# Mutations in a minibinder designed against CheW

The starting design was a 79-residue minibinder that lay with two helices against the chemotaxis protein CheW from Myxococcia, at a site made largely of strands. All structures and binding changes described here were computed, and none was measured in the laboratory.

Target sequence: MAEPRAAGDDRIVQLAAFRVGDQGYVIDIMRIREIVNPQKLTAVPGTSPLIEGVINLRGVIIPMLDLRKRFALPPAPRTRTTKFVIVSLDRRLMGIIVDEMLEVVRLPRSMLKPAPGMAGRKEQGLVVGMCQWQENLLLLLDLKKVLAPAFLELDDTSAGDATGKE

Starting design: NDEEREDFLSFLDWVLRYFDENPGSLDSNDIFAAQLMLARAEQIEEMIRDGVDFGFTEEELRAYRRAKRQARRYLRRAQ

Modelled complex:
């Protein structure tokens, strides 16, 4: 009989890496639905200032958060590398604006470390882990917390369907 | 299963449109899209090996195989 050891928990995770400001971040690739070049954003009065606006993507209205603003970074002009990353969370499409997509990172799950000592950082409470990839430290985002402003502000249309209840 | 199937098919549709609209481009976004396609394919195939039945149609399987082939071609050219 074989006893499962740490090797049974050391599966490969695949993460999408991107940059906001001078810092690299990762999210689970299974959350990404598409990546598009910046489009005109339609401002929605009365929403959180963290919501830059919405886009209409083939008939679906998608709220977009600027991660520079979410992390309280100085504003910067958008460039040729700026991307809108459309993600799916709880059956909703939402978007984040990032400064640059980097690469898909593959690493053993054991290389994801907790992110202790985030006190005083602008990302405090929004990061759930970290990993060293080559010569870069990458921070694993908690997408639910990052996207919470979009979740609460534009929530009324089909929240029940996201849980499978009607 | 049905949610994951529809999420993957939506992603697959985007990837195929992306490659069709950017033929011959080799910038970093094309490399990333190709990497993402192959990574998502690996996850779907792992789920199938674990017993998940997505019920893909023959047309969907052809689109899936084409997207993987295009992603591999992009990655080979980027070297």
């Amino acid at each position: 009989m074989a006893e499962p050891r740490a090797a049974g928990d050391d599966r490969i995770v695949q993460l999408a890496a991107f940059r906001v400001g001078d810092q690299g971040y990762v999210i689970d690739i299974m959350r990404i639905r598409e990546i598009v070049n910046p489009q005109k954003l339609t401002a929605v009065p009365g929403t959180s200032p963290l919501i830059e606006g919405v886009i209409n993507l083939r008939g679906v209205i998608i709220p977009m958060l600027d991660l520079r603003k979410r992390f309280a970074l100085p504003p910067a002009p958008r460039t040729r590398t700026t991307k809108f990353v459309i993600v799916s969370l709880d059956r909703r499409l939402m978007g984040i604006i990032v400064d640059e997509m980097l690469e898909v990172v593959r690493l053993p799950r054991s290389m994801l470390k907790p992110a202790p000592g985030m006190a005083g950082r602008k990302e405090q409470g929004l990061v759930v882990g970290m990993c060293q990839w080559q010569e870069n430290l990458l921070l694993l985002l908690d997408l639910k917390k990052v996207l919470a402003p979009a979740f609460l502000e534009l929530d009324d249309t089909s929240a029940g369907d996201a849980t499978g209840k009607e | 299963n049905d949610e994951e199937r529809e999420d993957f098919l939506s992603f697959l549709d985007w990837v195929l449109r992306y490659f069709d609209e950017n033929p011959g481009s080799l910038d970093s976004n094309d490399i990333f899209a190709a990497q993402l396609m192959l990574a998502r394919a690996e996850q779907i195939e792992e789920m199938i090996r674990d017993g998940v039945d997505f019920g893909f149609t023959e047309e969907e399987l052809r689109a899936y195989r084409r997207a993987k082939r295009q992603a591999r071609r992009y990655l080979r050219r980027a070297q």

On binder helix 1, E3, D7 and R17 formed salt bridges with target R91, R33 and E34, respectively, and W14 rested against target E34 and I35. On helix 2, F32 and L36 covered a mostly hydrophobic surface that included target I29, I32, I35, M101 and V104. Binder Q35 and R40 hydrogen-bonded to the target backbone, and binder E42 paired with target R106. Each trial was compared with the parent sequence, the best design up to that point.

1. The mutation was S to G at position 10, in helix 1, where the serine had no consistent contact with the target. This variant was predicted to be a stronger binder and became the parent sequence. G10 only grazed target R33, but binder E3 gained a hydrogen bond to the target R91 backbone, D7 one to target S88, and E46 a salt bridge with target R11, while N29 left target K83. Removing the side chain may have let the binder settle differently.

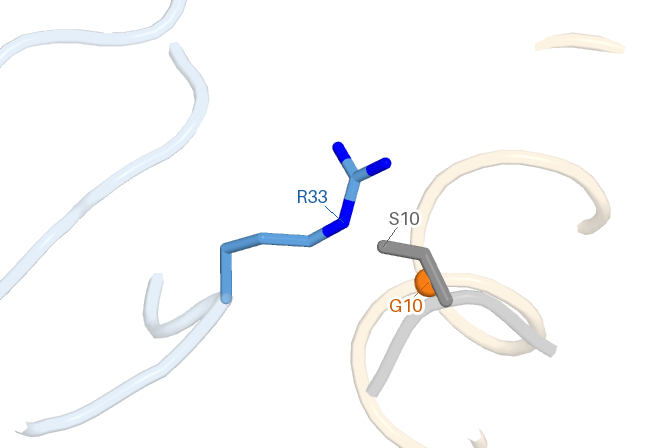
S to G at position 10 near target R33, with the old residue gray, the new one orange and the target blue. In every panel, a dashed line is a polar contact in that particular model; only those that persist from model to model count as bonds in the text.

2. F to Q at position 32, in helix 2, replaced a ring that lay against target I35 and M101 through V104. In the model, this severely impaired binding. Q32 kept only target M101, and binder W14 and Q35 lost their hydrogen bonds to the target backbone, although a few contacts formed elsewhere. A flexible polar side chain probably could not cover this surface as the ring had.

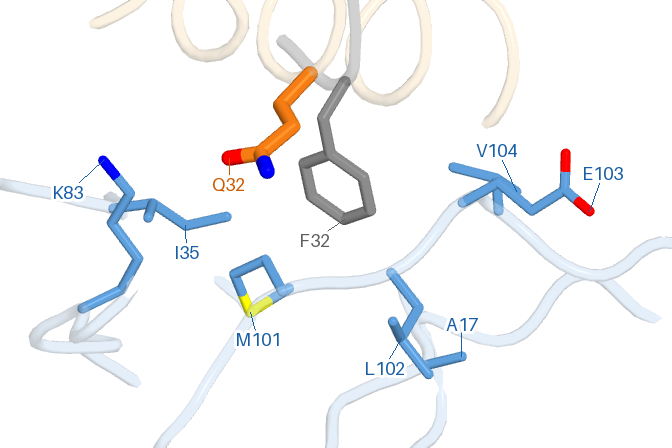
F to Q at position 32, with target I35 and M101 through V104.

3. This trial combined D to E at position 7 with E to D at position 42. D7 had bonded to target R33 and S88, and E42 to target R106. Next to the parent sequence, the variant was predicted to bind worse. D42 kept its salt bridge, whereas E7 held target S88 but lost target R33, and binder E3 lost its bond to the target backbone. The longer acid at position 7 may have fitted poorly, though neither mutation was tested alone.

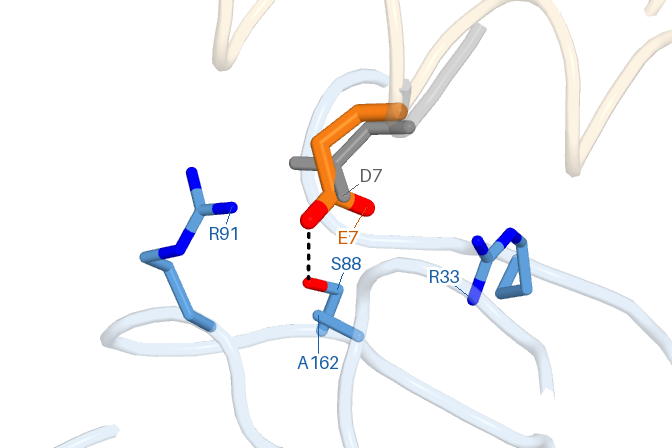
D to E at position 7, with target R33, S88 and R91.

4. R to T at position 17, in helix 1, replaced an arginine that paired with target E34 and lay against target R58 despite their like charges. With this mutation, the complex was expected to be less stable. T17 made no lasting contact, binder W14 lost its hydrogen bond to target I35, and L36 left target V104. Threonine was probably too short to reach the target.

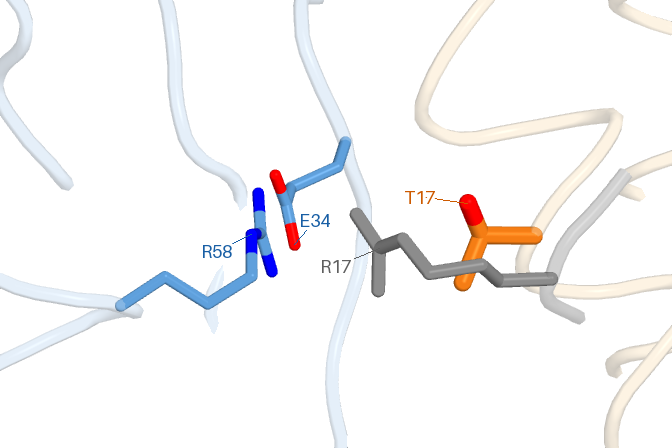
R to T at position 17, with target E34 and R58.

5. A to E at position 39 and D to V at position 50 both fell in helix 2. A39 had touched target Q14 and hydrogen-bonded to it through its own backbone, and D50 had paired with target R11. The variant was predicted to be a much weaker binder. E39 pressed against target Q14 and V104 and paired with target R106, but binder Q35 lost its bond to target V104. Binder positions 46 and 50 both lost their salt bridges with target R11. Crowding at position 39, the lost charge pairs or both could have been responsible.

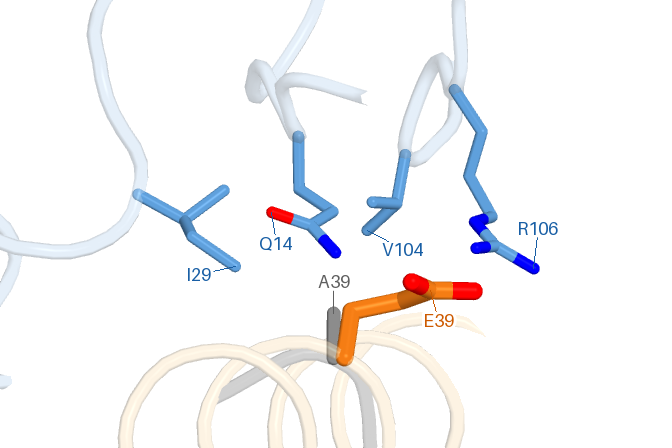
A to E at position 39, with target Q14, V104 and R106.

6. R to Q at position 17 put a neutral amide in place of the arginine that met target E34 and R58. As modelled, the mutation impaired binding. Q17 had no persistent target contact, and no contacts were lost elsewhere. Together with trial 4, this suggested that the arginine's reach or charge was useful in itself.

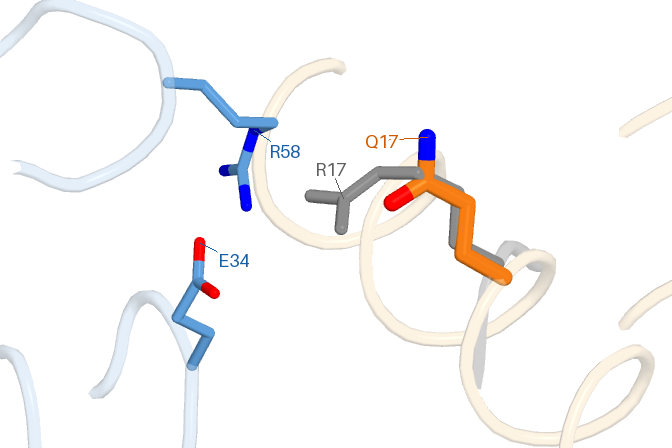
R to Q at position 17, with target E34 and R58.

7. Q to K at position 35 was paired with R to K at position 40. Q35 had hydrogen-bonded to the backbone of target V104, and R40 to that of target I32 while touching target M30. The variant was predicted to bind better than the parent sequence, and both mutations were carried forward. K35 traded its hydrogen bond for a salt bridge with target E103. K40 bonded to the backbone of both target I29 and I32, and binder I44 reached target M30. These gains apparently outweighed contacts lost by binder W14, R17 and L36, though neither lysine could be credited alone.

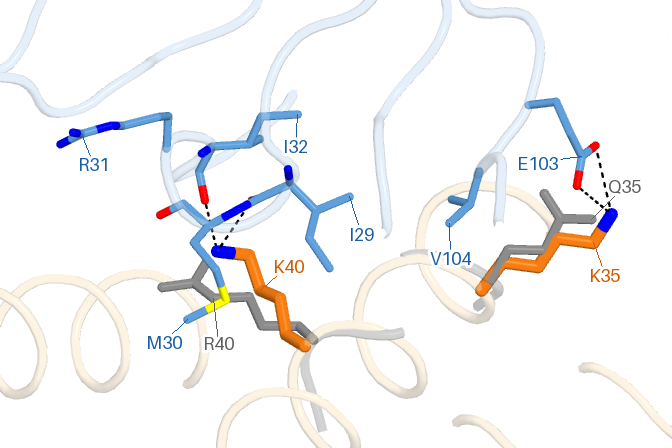
Q to K at position 35 and R to K at position 40, with target I29, M30, I32, E103 and V104.

8. L to I at position 36, in helix 2, altered a side chain that sat against target I29 and I32. The resulting complex was computed to be far less stable. I36 kept both contacts and added target I35, and binder N29 gained hydrogen bonds, so the contacts did not explain the result. Isoleucine branches closer to the backbone, which may have suited the helix or the fit less well.

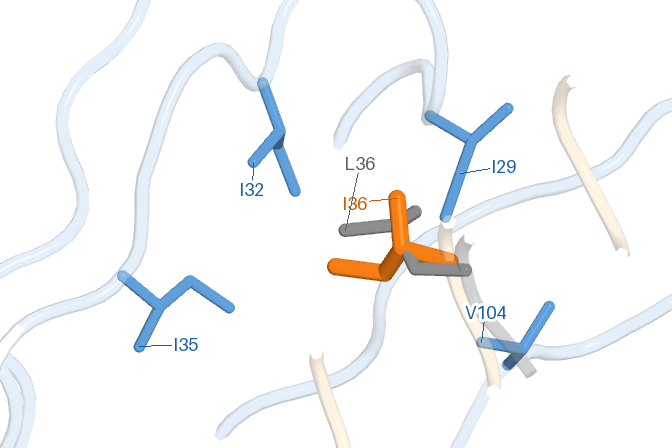
L to I at position 36, with target I29, I32 and I35.

9. The mutations were F to W at position 11 and N to Y at position 29, whose original residues touched target R33 and K83, respectively. This variant was a weaker predicted binder than the parent sequence. W11 only brushed target R33, while Y29 lay against target K83 and M101. Binder W14, R17 and L36 regained contacts, but K40 lost target I29. The bulkier rings may have shifted the binder, though their separate effects were unknown.

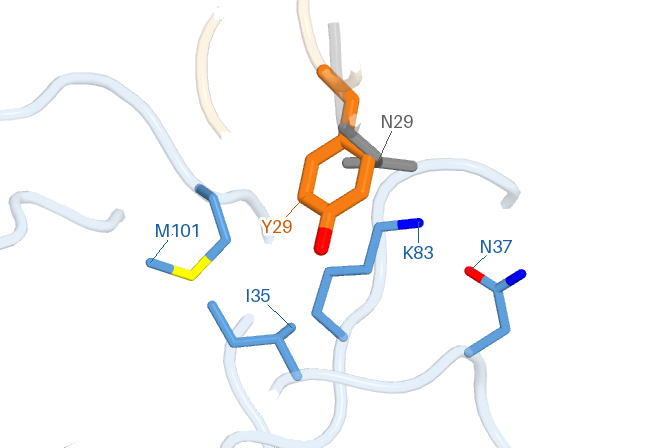
N to Y at position 29, with target K83 and M101.

10. E to D at position 3 came with E to M at position 42. E3 had hydrogen-bonded to the backbone of target loop residues D90 and R91, and E42 had paired with target R106. In the model, binding was essentially unaffected, and the parent sequence was retained. D3 formed a salt bridge with target R91, while M42 scarcely reached target Q14 and R106. Either the lost contacts mattered little or the changes offset each other.

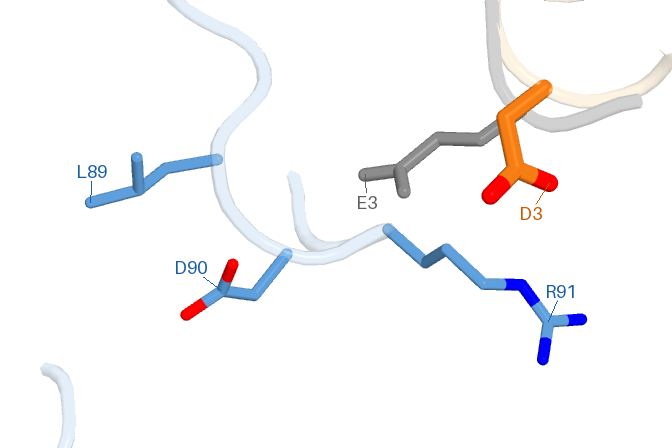
E to D at position 3, with target D90 and R91.

11. E to S at position 6 and Q to E at position 43 replaced a salt-bridge partner of target R91 and a residue resting on target M30, respectively. The variant was predicted to bind about as well as the parent sequence and was not kept. S6 made only glancing contact with target R33, while E43 stayed on target M30 and hydrogen-bonded to target Q14. That bond may have balanced the lost salt bridge.

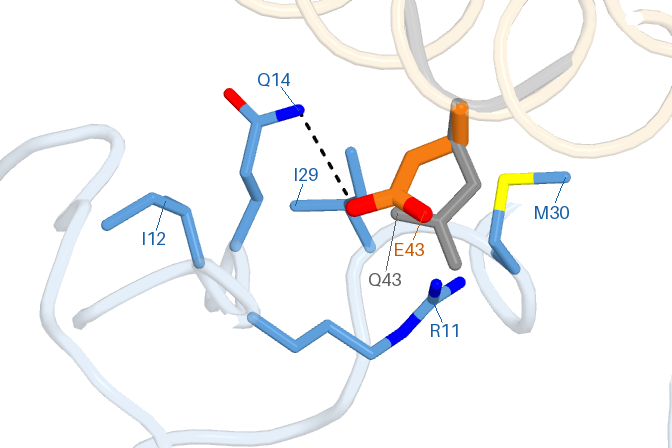
Q to E at position 43, with target Q14 and M30.

12. This trial joined E to Y at position 3 with W to N at position 14. E3 had contacted target D90 and R91, and W14 had covered target E34 and I35. With both mutations, the complex was expected to be less stable. Y3 hydrogen-bonded to target S88 and R91, and N14 to target E34 and R58. However, N14 did not reach target I35, and binder F32 left target L102. The new polar bonds may not have made up for the tryptophan's broad surface, although the tyrosine could also have contributed.

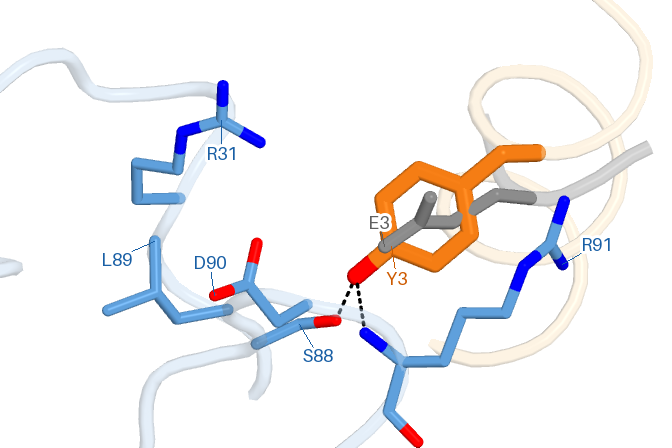
E to Y at position 3, with target S88, D90 and R91.

13. F to S at position 11 and F to V at position 32 replaced two rings, the first on target R33 and the second across target A16, I35 and M101 through V104. The variant was predicted to be a far weaker binder. S11 hydrogen-bonded to the backbone of target I32 and R33, but V32 touched only target M101. The resemblance to trial 2 pointed to position 32 as a likely cause, without isolating it.

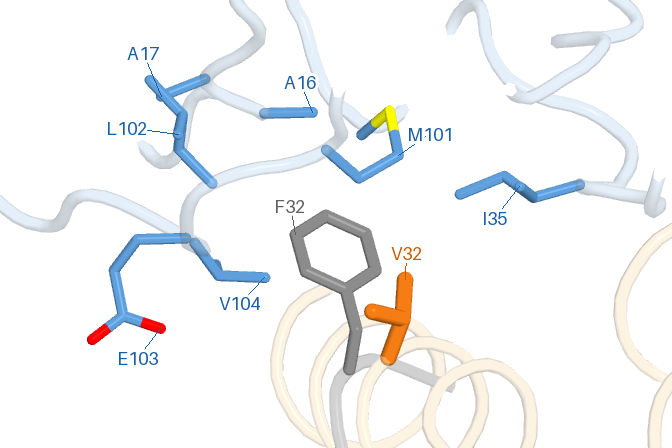
F to V at position 32, with target A16, I35 and M101 through V104.

14. F to L at position 32 was combined with L to E at position 36. F32 had spanned target A16, I35 and M101 through V104, and L36 had met target I29 and I32. Modelled binding was greatly impaired. The variant could not be placed reliably on the target, so its contacts were unknown. A smaller side chain and a new charge on the same hydrophobic surface were plausible causes.

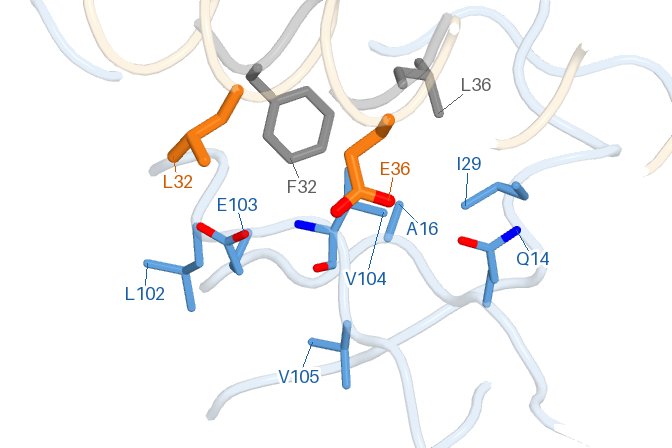
F to L at position 32 and L to E at position 36, overlaid on the parent's pose, with target A16, I29 and L102 through V105.

15. D to K at position 13 accompanied N to F at position 29. D13 had made no regular target contact, and N29 had touched target K83. Next to the parent sequence, the variant was predicted to bind better, and both mutations were kept. K13 also lacked a regular partner, whereas F29 lay against target I35, K83 and M101. Binder W14 regained its hydrogen bond to target I35, and R17 its salt bridge with target E34. The ring probably extended the hydrophobic contact beside binder F32, although the charge reversal may also have helped. The similar tyrosine in trial 9 had come with a different second mutation and had not reached target I35.

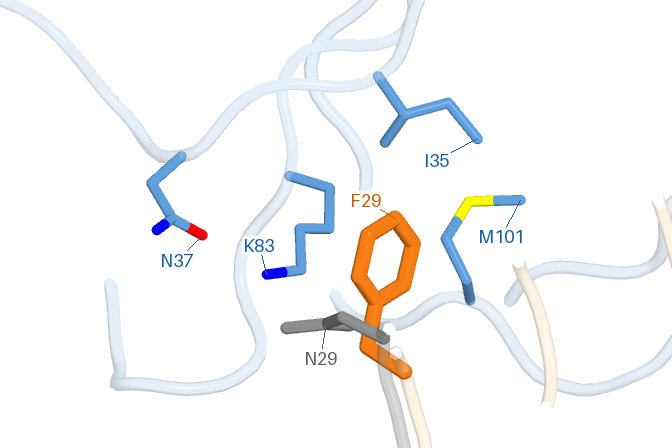
N to F at position 29, with target I35, K83 and M101.

The best design came from trial 15. It carried S to G at position 10, D to K at position 13, N to F at position 29, Q to K at position 35 and R to K at position 40. It was predicted to bind far better than the starting design, and its interface was modelled with confidence.

Final design: NDEEREDFLGFLKWVLRYFDENPGSLDSFDIFAAKLMLAKAEQIEEMIRDGVDFGFTEEELRAYRRAKRQARRYLRRAQ

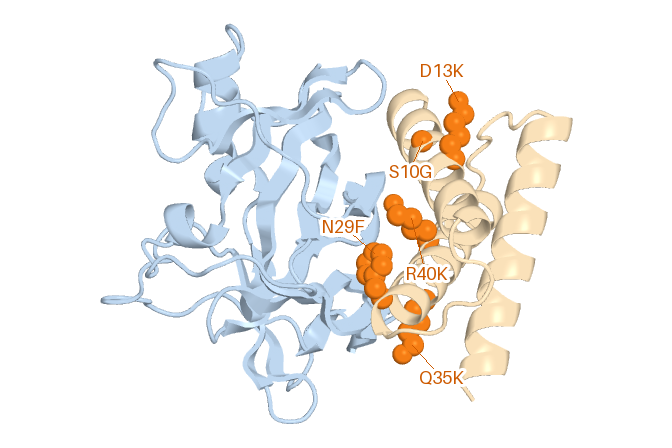
The final complex, with the target pale blue, the binder pale orange and side chains that differ from the start as orange spheres.

Overall, the predictions favored a hydrophobic center on binder helix 2, with phenylalanine at position 32 over target I35 and M101 through V104, and leucine at position 36 against target I29. Phenylalanine at position 29 and lysines at positions 35 and 40, facing target E103 and exposed target backbone, were also favored, though each was tested only in a pair. On helix 1, they favored glycine at position 10, arginine at position 17 near target E34 and, less certainly, aspartate at position 7, phenylalanine at position 11 and tryptophan at position 14. Binder positions 3, 6, 42 and 43 tolerated some paired changes. The predictions argued against smaller or polar residues at position 32, isoleucine and probably an acid at position 36, shorter neutral residues at position 17, and glutamate at position 39 combined with loss of the acid at position 50.